# Shaping a minibinder against a coral LIM domain protein

The starting design is a 79-residue minibinder that lays a short strand along its target, a LIM zinc-binding domain-containing protein from Scleractinia, and rests two helices beside it. All structures here are computed, so every effect on binding is a prediction rather than a measurement.

Target sequence: MSAFSLAEDKENDGEKVEEEKSKELKICAQCNKKIEGKFLLRALDQFWHEECLKCSYCNTQLSDLSFKFYIKGDQILCKRDYIRLFGATGICSRCLKIIPPLEMVMRAREHVYHLDCFACHVCRYRFCVGDRFYLYYNTIRCQDHYYGDRGYFYQTPFFW

Starting binder sequence: QLPLPSDDDEDRIGVYPLSGDPEDRREGYEAYVAYQEYRRRALRSGDPEAIARARAFRERLKAGEDPREIRAEILRALQ

The two are predicted to dock like this:
Amino acid sequence: MSAFSLAEDKENDGEKVEEEKSKELKICAQCNKKIEGKFLLRALDQFWHEECLKCSYCNTQLSDLSFKFYIKGDQILCKRDYIRLFGATGICSRCLKIIPPLEMVMRAREHVYHLDCFACHVCRYRFCVGDRFYLYYNTIRCQDHYYGDRGYFYQTPFFW
Amino acid sequence: QLPLPSDDDEDRIGVYPLSGDPEDRREGYEAYVAYQEYRRRALRSGDPEAIARARAFRERLKAGEDPREIRAEILRALQ
Repeated sequence: MSAFSLAEDKENDGEKVEEEKSKELKICAQCNKKIEGKFLLRALDQFWHEECLKCSYCNTQLSDLSFKFYIKGDQILCKRDYIRLFGATGICSRCLKIIPPLEMVMRAREHVYHLDCFACHVCRYRFCVGDRFYLYYNTIRCQDHYYGDRGYFYQTPFFW
Repeated sequence: QLPLPSDDDEDRIGVYPLSGDPEDRREGYEAYVAYQEYRRRALRSGDPEAIARARAFRERLKAGEDPREIRAEILRALQ
């Protein structure tokens, strides 16, 4: 683990609350208008209309998700879009190109692969659940092609 | 008794989002397993719509859509 990893941003929570019958004035932090409905949201020590507290990227109301969110600069982001924008990327061991944070990958030991890159190095066979595969350095080999250039190279198979 | 079955690398074999909560590993794996079952049936059927639908599920997994939502759709389609 690198000693220079950035500290993770704070995960924030909100909650849906019922308006008190005392009719105390509450002002939405986003639109600066009175909140007059039966329900409102509380977050960041402020009050919000349900439709006013939403992800800046996908515009989904946080109340329709998990109420968990992140603040980055002046943006409010849902958890998934926070990871999409600021999550760690990877490098595909086959094509050496960047893998975005939310992309599904195949992992085999220390290697990661795009789903399309996880195939036999020789014949490009794509594996199914239950198939055997072999890892030779950073290459994936099927049953028919796990031999090395310098002769038979027996390895314990990995199973998907 | 051996240590945890993952001497680091066995827990890392599978399909799941590159970055995200570690607890999402099971959901990613399960969604991919469901997708492969759907694809297997679609190919056996020869139905062009089923095959196209299988490809759509795969592209959504590649795009990093929520694996729980994709799995639920796949399971409904398998019924």

The binder's G14 and Y16 form backbone hydrogen bonds with target R107 and V105. Just past this strand, L18 packs among target T89, G90, I99, P101 and V105, while D21 pairs with target K79. The first helix covers target L115, V129 and W160, and the second offers R58 and K62 to target D116. Each step makes replacements in the binder and is compared with the template, the best design up to that point.

## The strand's flanking loops and the second helix

The first step, L18→R, changes the loop leucine that packs around target I99 and V105. The short version: likely no change in binding, so the template stays. In a shifted pose, arginine lies against target A88, T89 and P101 and hydrogen-bonds to the T89 backbone. These contacts, with a new salt bridge from binder D24 to target K79, may offset the lost packing.

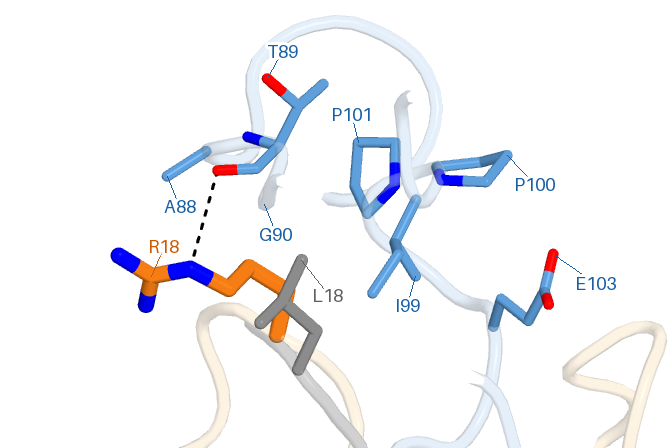
The L18→R site near target A88, T89, I99 and P101, with the old side chain gray, the new one orange and target residues blue. In every panel, a dashed line is a polar contact in that particular model; the text counts only contacts that most of the models share.

R58→N alters a second-helix residue that forms a salt bridge with target D116 but lies near the like-charged target R126. The model suggests that affinity stays where it was, and R58 is retained. Asparagine hydrogen-bonds to D116, plausibly giving up an attraction and a repulsion together.

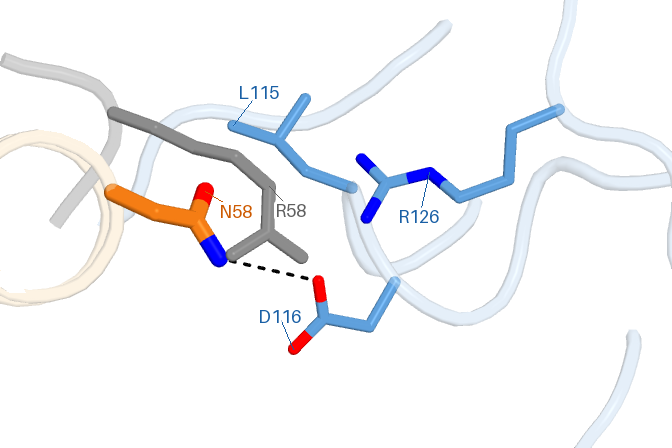
R58→N beside target L115, D116 and R126.

Next comes L2→P + I13→E + R71→K. Of the old residues, only I13, in the loop before the strand, has a steady contact, with target F158. This variant's affinity probably rises far above the template's, and it becomes the new template. E13 packs on target A108 and hydrogen-bonds to the backbone of target R109, P2 has no steady partner, and K71 grazes target W160. The pose also shifts, bringing binder L18 onto target V112. No single replacement can be given the credit.

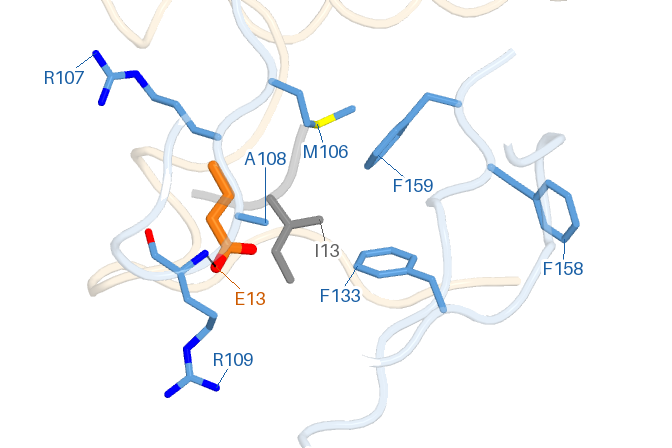
I13→E with target R107, A108, R109 and F158.

D21→Q neutralizes the loop aspartate paired with target K79. The short version: likely worse binding, so D21 stays. Glutamine only brushes K79, and as the pose moves, binder P17, L18 and S19 each lose some packing. The salt bridge may help hold this loop in place.

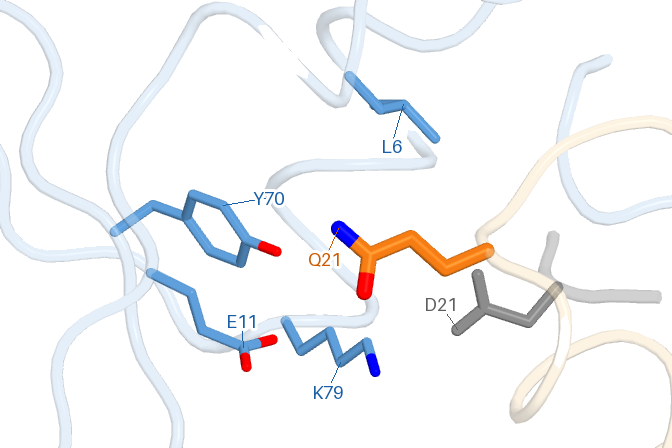
D21→Q near target L6, E11, Y70 and K79.

E13→K + D21→E + E30→V changes the glutamate against target A108 and R109, the partner of target K79, and a first-helix residue that skims target F159 and W160. The model suggests that this leaves affinity far lower than before, and the set is discarded. K13 and E21 make only glancing contacts, and V30 has no steady one. Lysine may sit poorly near the target's arginines, and glutamate may be too long to reproduce the K79 pairing, but these effects cannot be separated.

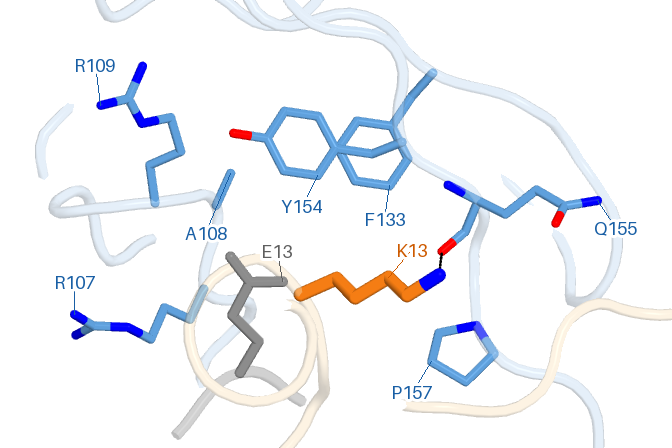
E13→K with target R107, A108, R109 and Q155.

E13→K + L61→Y + E65→R pairs the same charge reversal with changes to L61, which packs on target M104 and L115, and E65, which grazes target R80. Affinity probably sinks far below that of the template, which is kept. No reliable bound arrangement emerges, so contacts cannot explain the result. Added positive charge and crowding at position 61 are both possible causes.

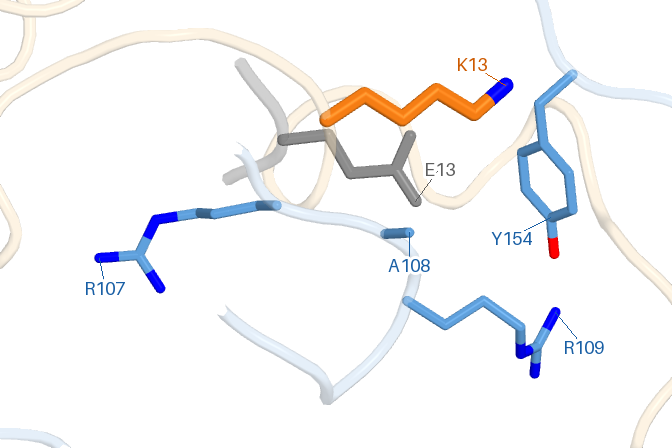
E13→K beside target R107, A108, R109 and Y154.

## The strand and the helices beside it

G14→S + E30→A + R40→A changes the glycine bonded to the backbone of target R107, along with two first-helix residues at the fringe of the interface. The short version: likely no change in binding, and none is carried forward. Serine preserves the backbone bond, although the pose shifts and binder E13 loses its hold on target A108 and R109. Neither alanine has a steady contact, suggesting that the long side chains they replace contribute little.

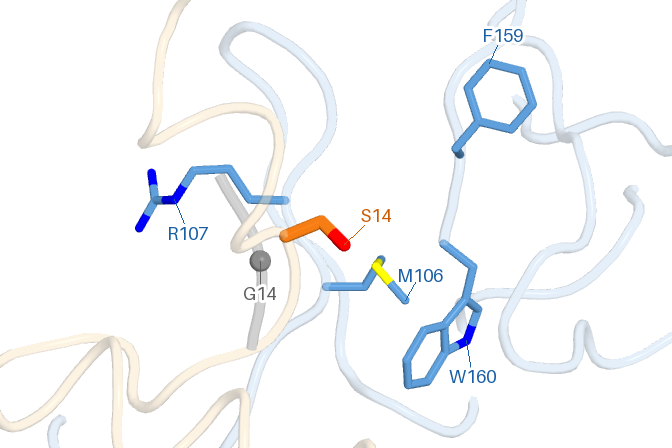
G14→S with target M106, R107, F159 and W160.

R58→Y returns to the arginine paired with target D116. The model suggests that it leaves affinity higher than before, and Y58 enters the template. In an adjusted pose, tyrosine packs on target L115 and D116 and hydrogen-bonds to both D116 and target R126. Since asparagine brought no predicted gain, removing the charge seems insufficient. The ring's packing and the hydroxyl's reach probably make the difference.

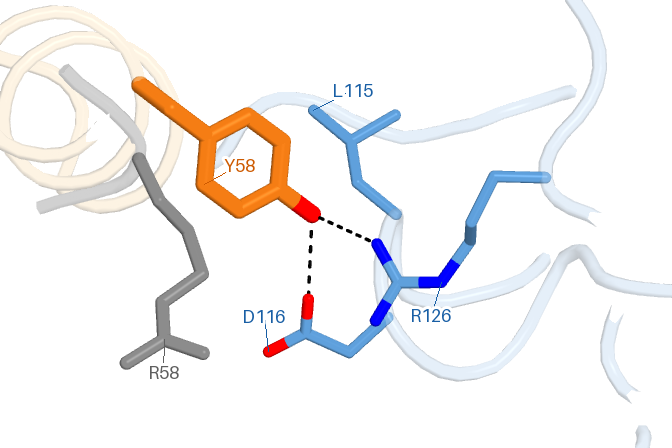
R58→Y among target L115, D116 and R126.

V15→Y enlarges a strand residue that packs only on target M106. This variant's affinity probably rises above the template's, so it too is adopted. Tyrosine keeps M106, extends to target L115, F118 and V129, and hydrogen-bonds to the backbone of target F127. It appears to fill a hydrophobic space that valine cannot span, with a polar partner for its hydroxyl at the far end.

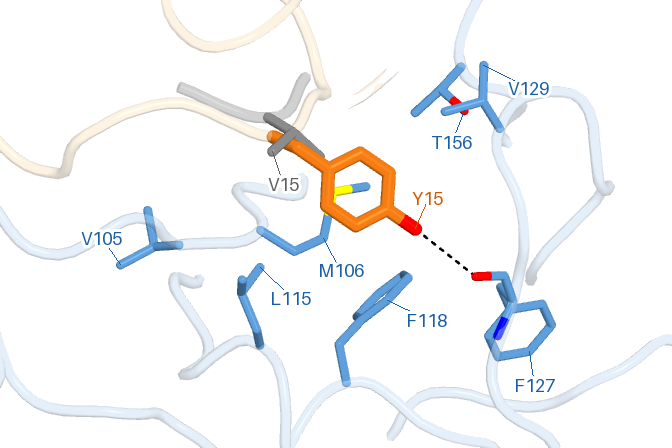
V15→Y with target M106, L115, F118, F127 and V129.

## The edges of the interface

E65→Q removes the charge from a loop residue that scarcely meets target R80. The short version: likely no change in binding, so E65 remains. Glutamine is just as marginal, which suggests that this charge matters little.

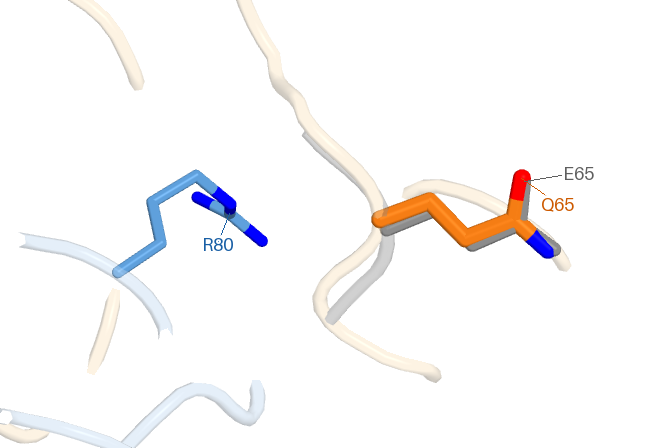
E65→Q near target R80.

E13→V changes the glutamate that now packs on target A108 and Y154 and bonds to the backbone of target R109. The model suggests that affinity stays about where it was, and the template is unchanged. Valine packs on target F133 instead. An acid is therefore apparently not required here, a further reason not to credit E13 alone for the earlier predicted gain.

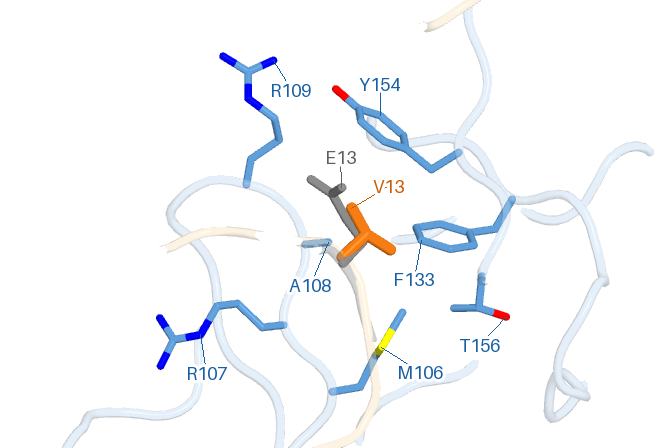
E13→V with target A108, R109, F133 and Y154.

P3→M replaces a proline near the binder's N-terminus that rests on target Y152. Affinity probably stays level with the template's, and P3 is kept. Methionine packs along target Y152, F153 and Y154 and forms a backbone hydrogen bond with F153. The added contacts do not explain the flat result, though ordering a flexible end could cost as much as it returns.

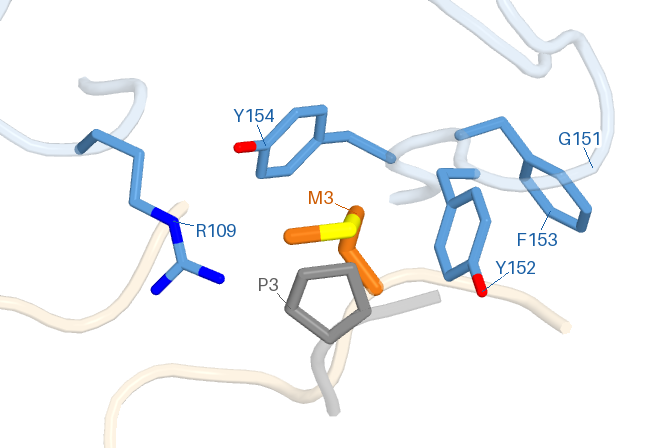
P3→M alongside target Y152, F153 and Y154.

## The strand and the loop that follows it

L18→E puts an acid in place of the leucine lodged among target T89, G90, I99, P101, V105 and V112. The short version: likely much worse binding, so leucine stays. Glutamate gains a salt bridge with target R107 but loses the packing on T89, P101 and V112. Stripping water from a carboxylate in this largely nonpolar site is probably costly. Arginine, tolerated earlier, is longer and may more easily carry its charge clear.

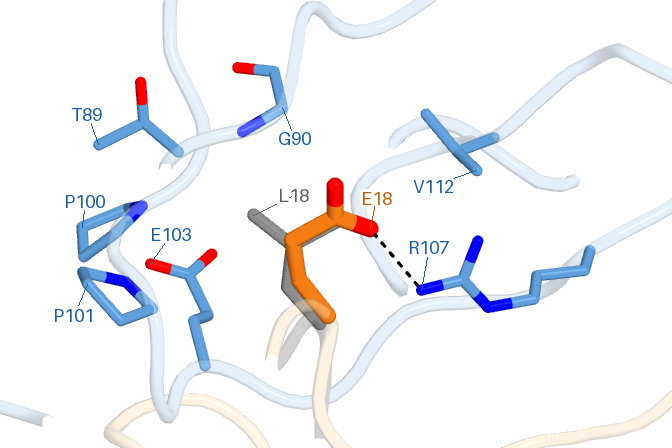
L18→E with target T89, G90, P101, R107 and V112.

S19→D + D24→N + D66→K changes a serine bonded to the backbones of target A88 and P101, a first-helix aspartate paired with target K79, and a loop aspartate against target R80. The model suggests that this leaves affinity far lower than before, and the template stands. D19 keeps the serine's bonds, N24 loses the salt bridge, and K66 still lies on R80. Withdrawing negative charge from beside K79 and R80 may hurt, as may an acid near backbone carbonyls, but no cause is isolated.

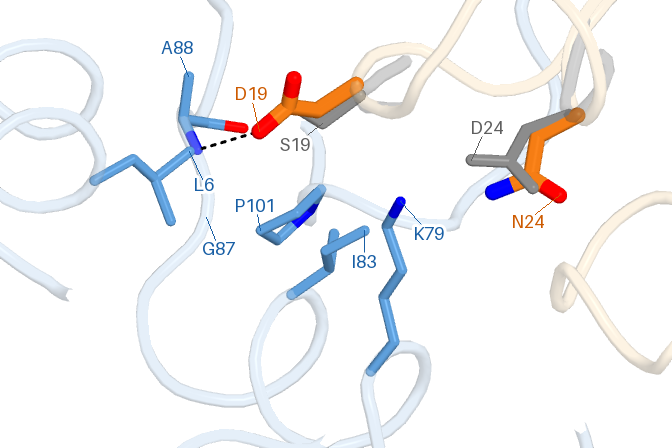
S19→D + D24→N near target K79, I83, A88 and P101.

G14→L adds bulk at the strand glycine paired with target R107. Affinity probably sinks far below the template's, and glycine is retained. The backbone bond disappears, the pose shifts, and binder E13 and Y15 both lose contacts. As serine kept that bond, the position seems to have room for a small side chain but not a large one.

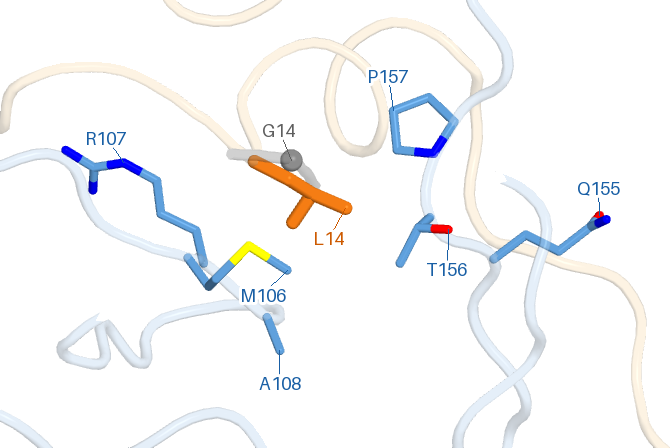
G14→L with target M106, R107, A108 and P157.

Y16→W + G20→Y + D66→Q changes the strand tyrosine packed on target R107 and W160, a loop glycine grazing target I83, and the aspartate against target R80. The short version: likely much worse binding, and the set is dropped. W16 keeps its backbone bond but loses W160, Y20 finds no steady partner, and Q66 remains on R80. Binder Y15 also loses its bond to target F127. The larger rings may disturb the strand and loop, though the lost charge could contribute too.

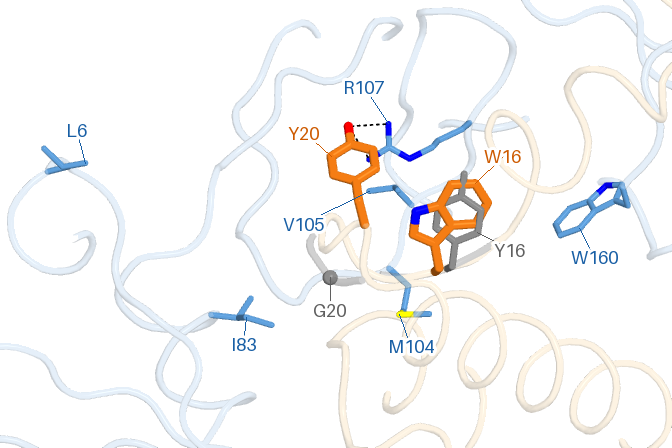
Y16→W + G20→Y near target I83, V105, R107 and W160.

## The resulting complex

The best design overall carries L2→P + I13→E + V15→Y + R58→Y + R71→K. It is predicted to bind far better than the starting design, through a confidently modeled interface.

Final binder sequence: QPPLPSDDDEDREGYYPLSGDPEDRREGYEAYVAYQEYRRRALRSGDPEAIARARAFYERLKAGEDPREIKAEILRALQ

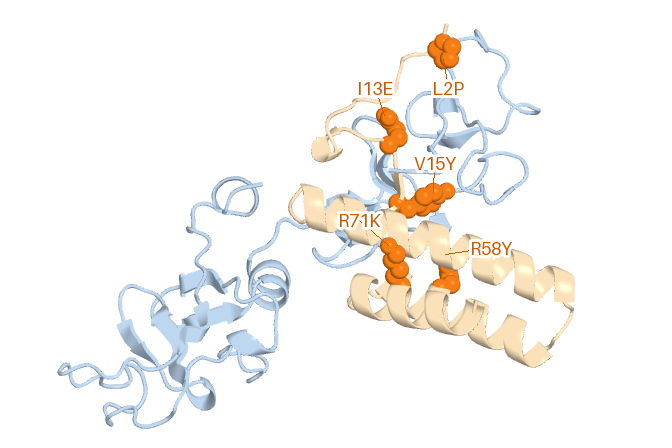
The whole final complex, with the target pale blue, the binder pale orange and the side chains that differ from the start as orange spheres.

## What the target asks of a binder

The predictions favor a binder strand paired with target V105 and R107, with a small residue at position 14 and tyrosine retained at 16. They favor tyrosine at 15, reaching toward target F118 and F127, and at 58, packing on target L115 while linking target D116 and R126. Leucine suits position 18, although arginine was tolerated in the starting design. Aspartate is preferred at 21, facing target K79, and on weaker evidence at 24. Positions 3, 13 and 65 allow some variation.

The predictions argue against bulk at binder position 14, an acid at 18 and neutralizing 21. Lysine at 13, loss of the acid at 66 and larger rings at 16, 20 or 61 are also suspect, but were tried only in combination. Additional contacts alone do not ensure a predicted gain: the clearest single improvements add both packing and hydrogen bonds beside the paired strand.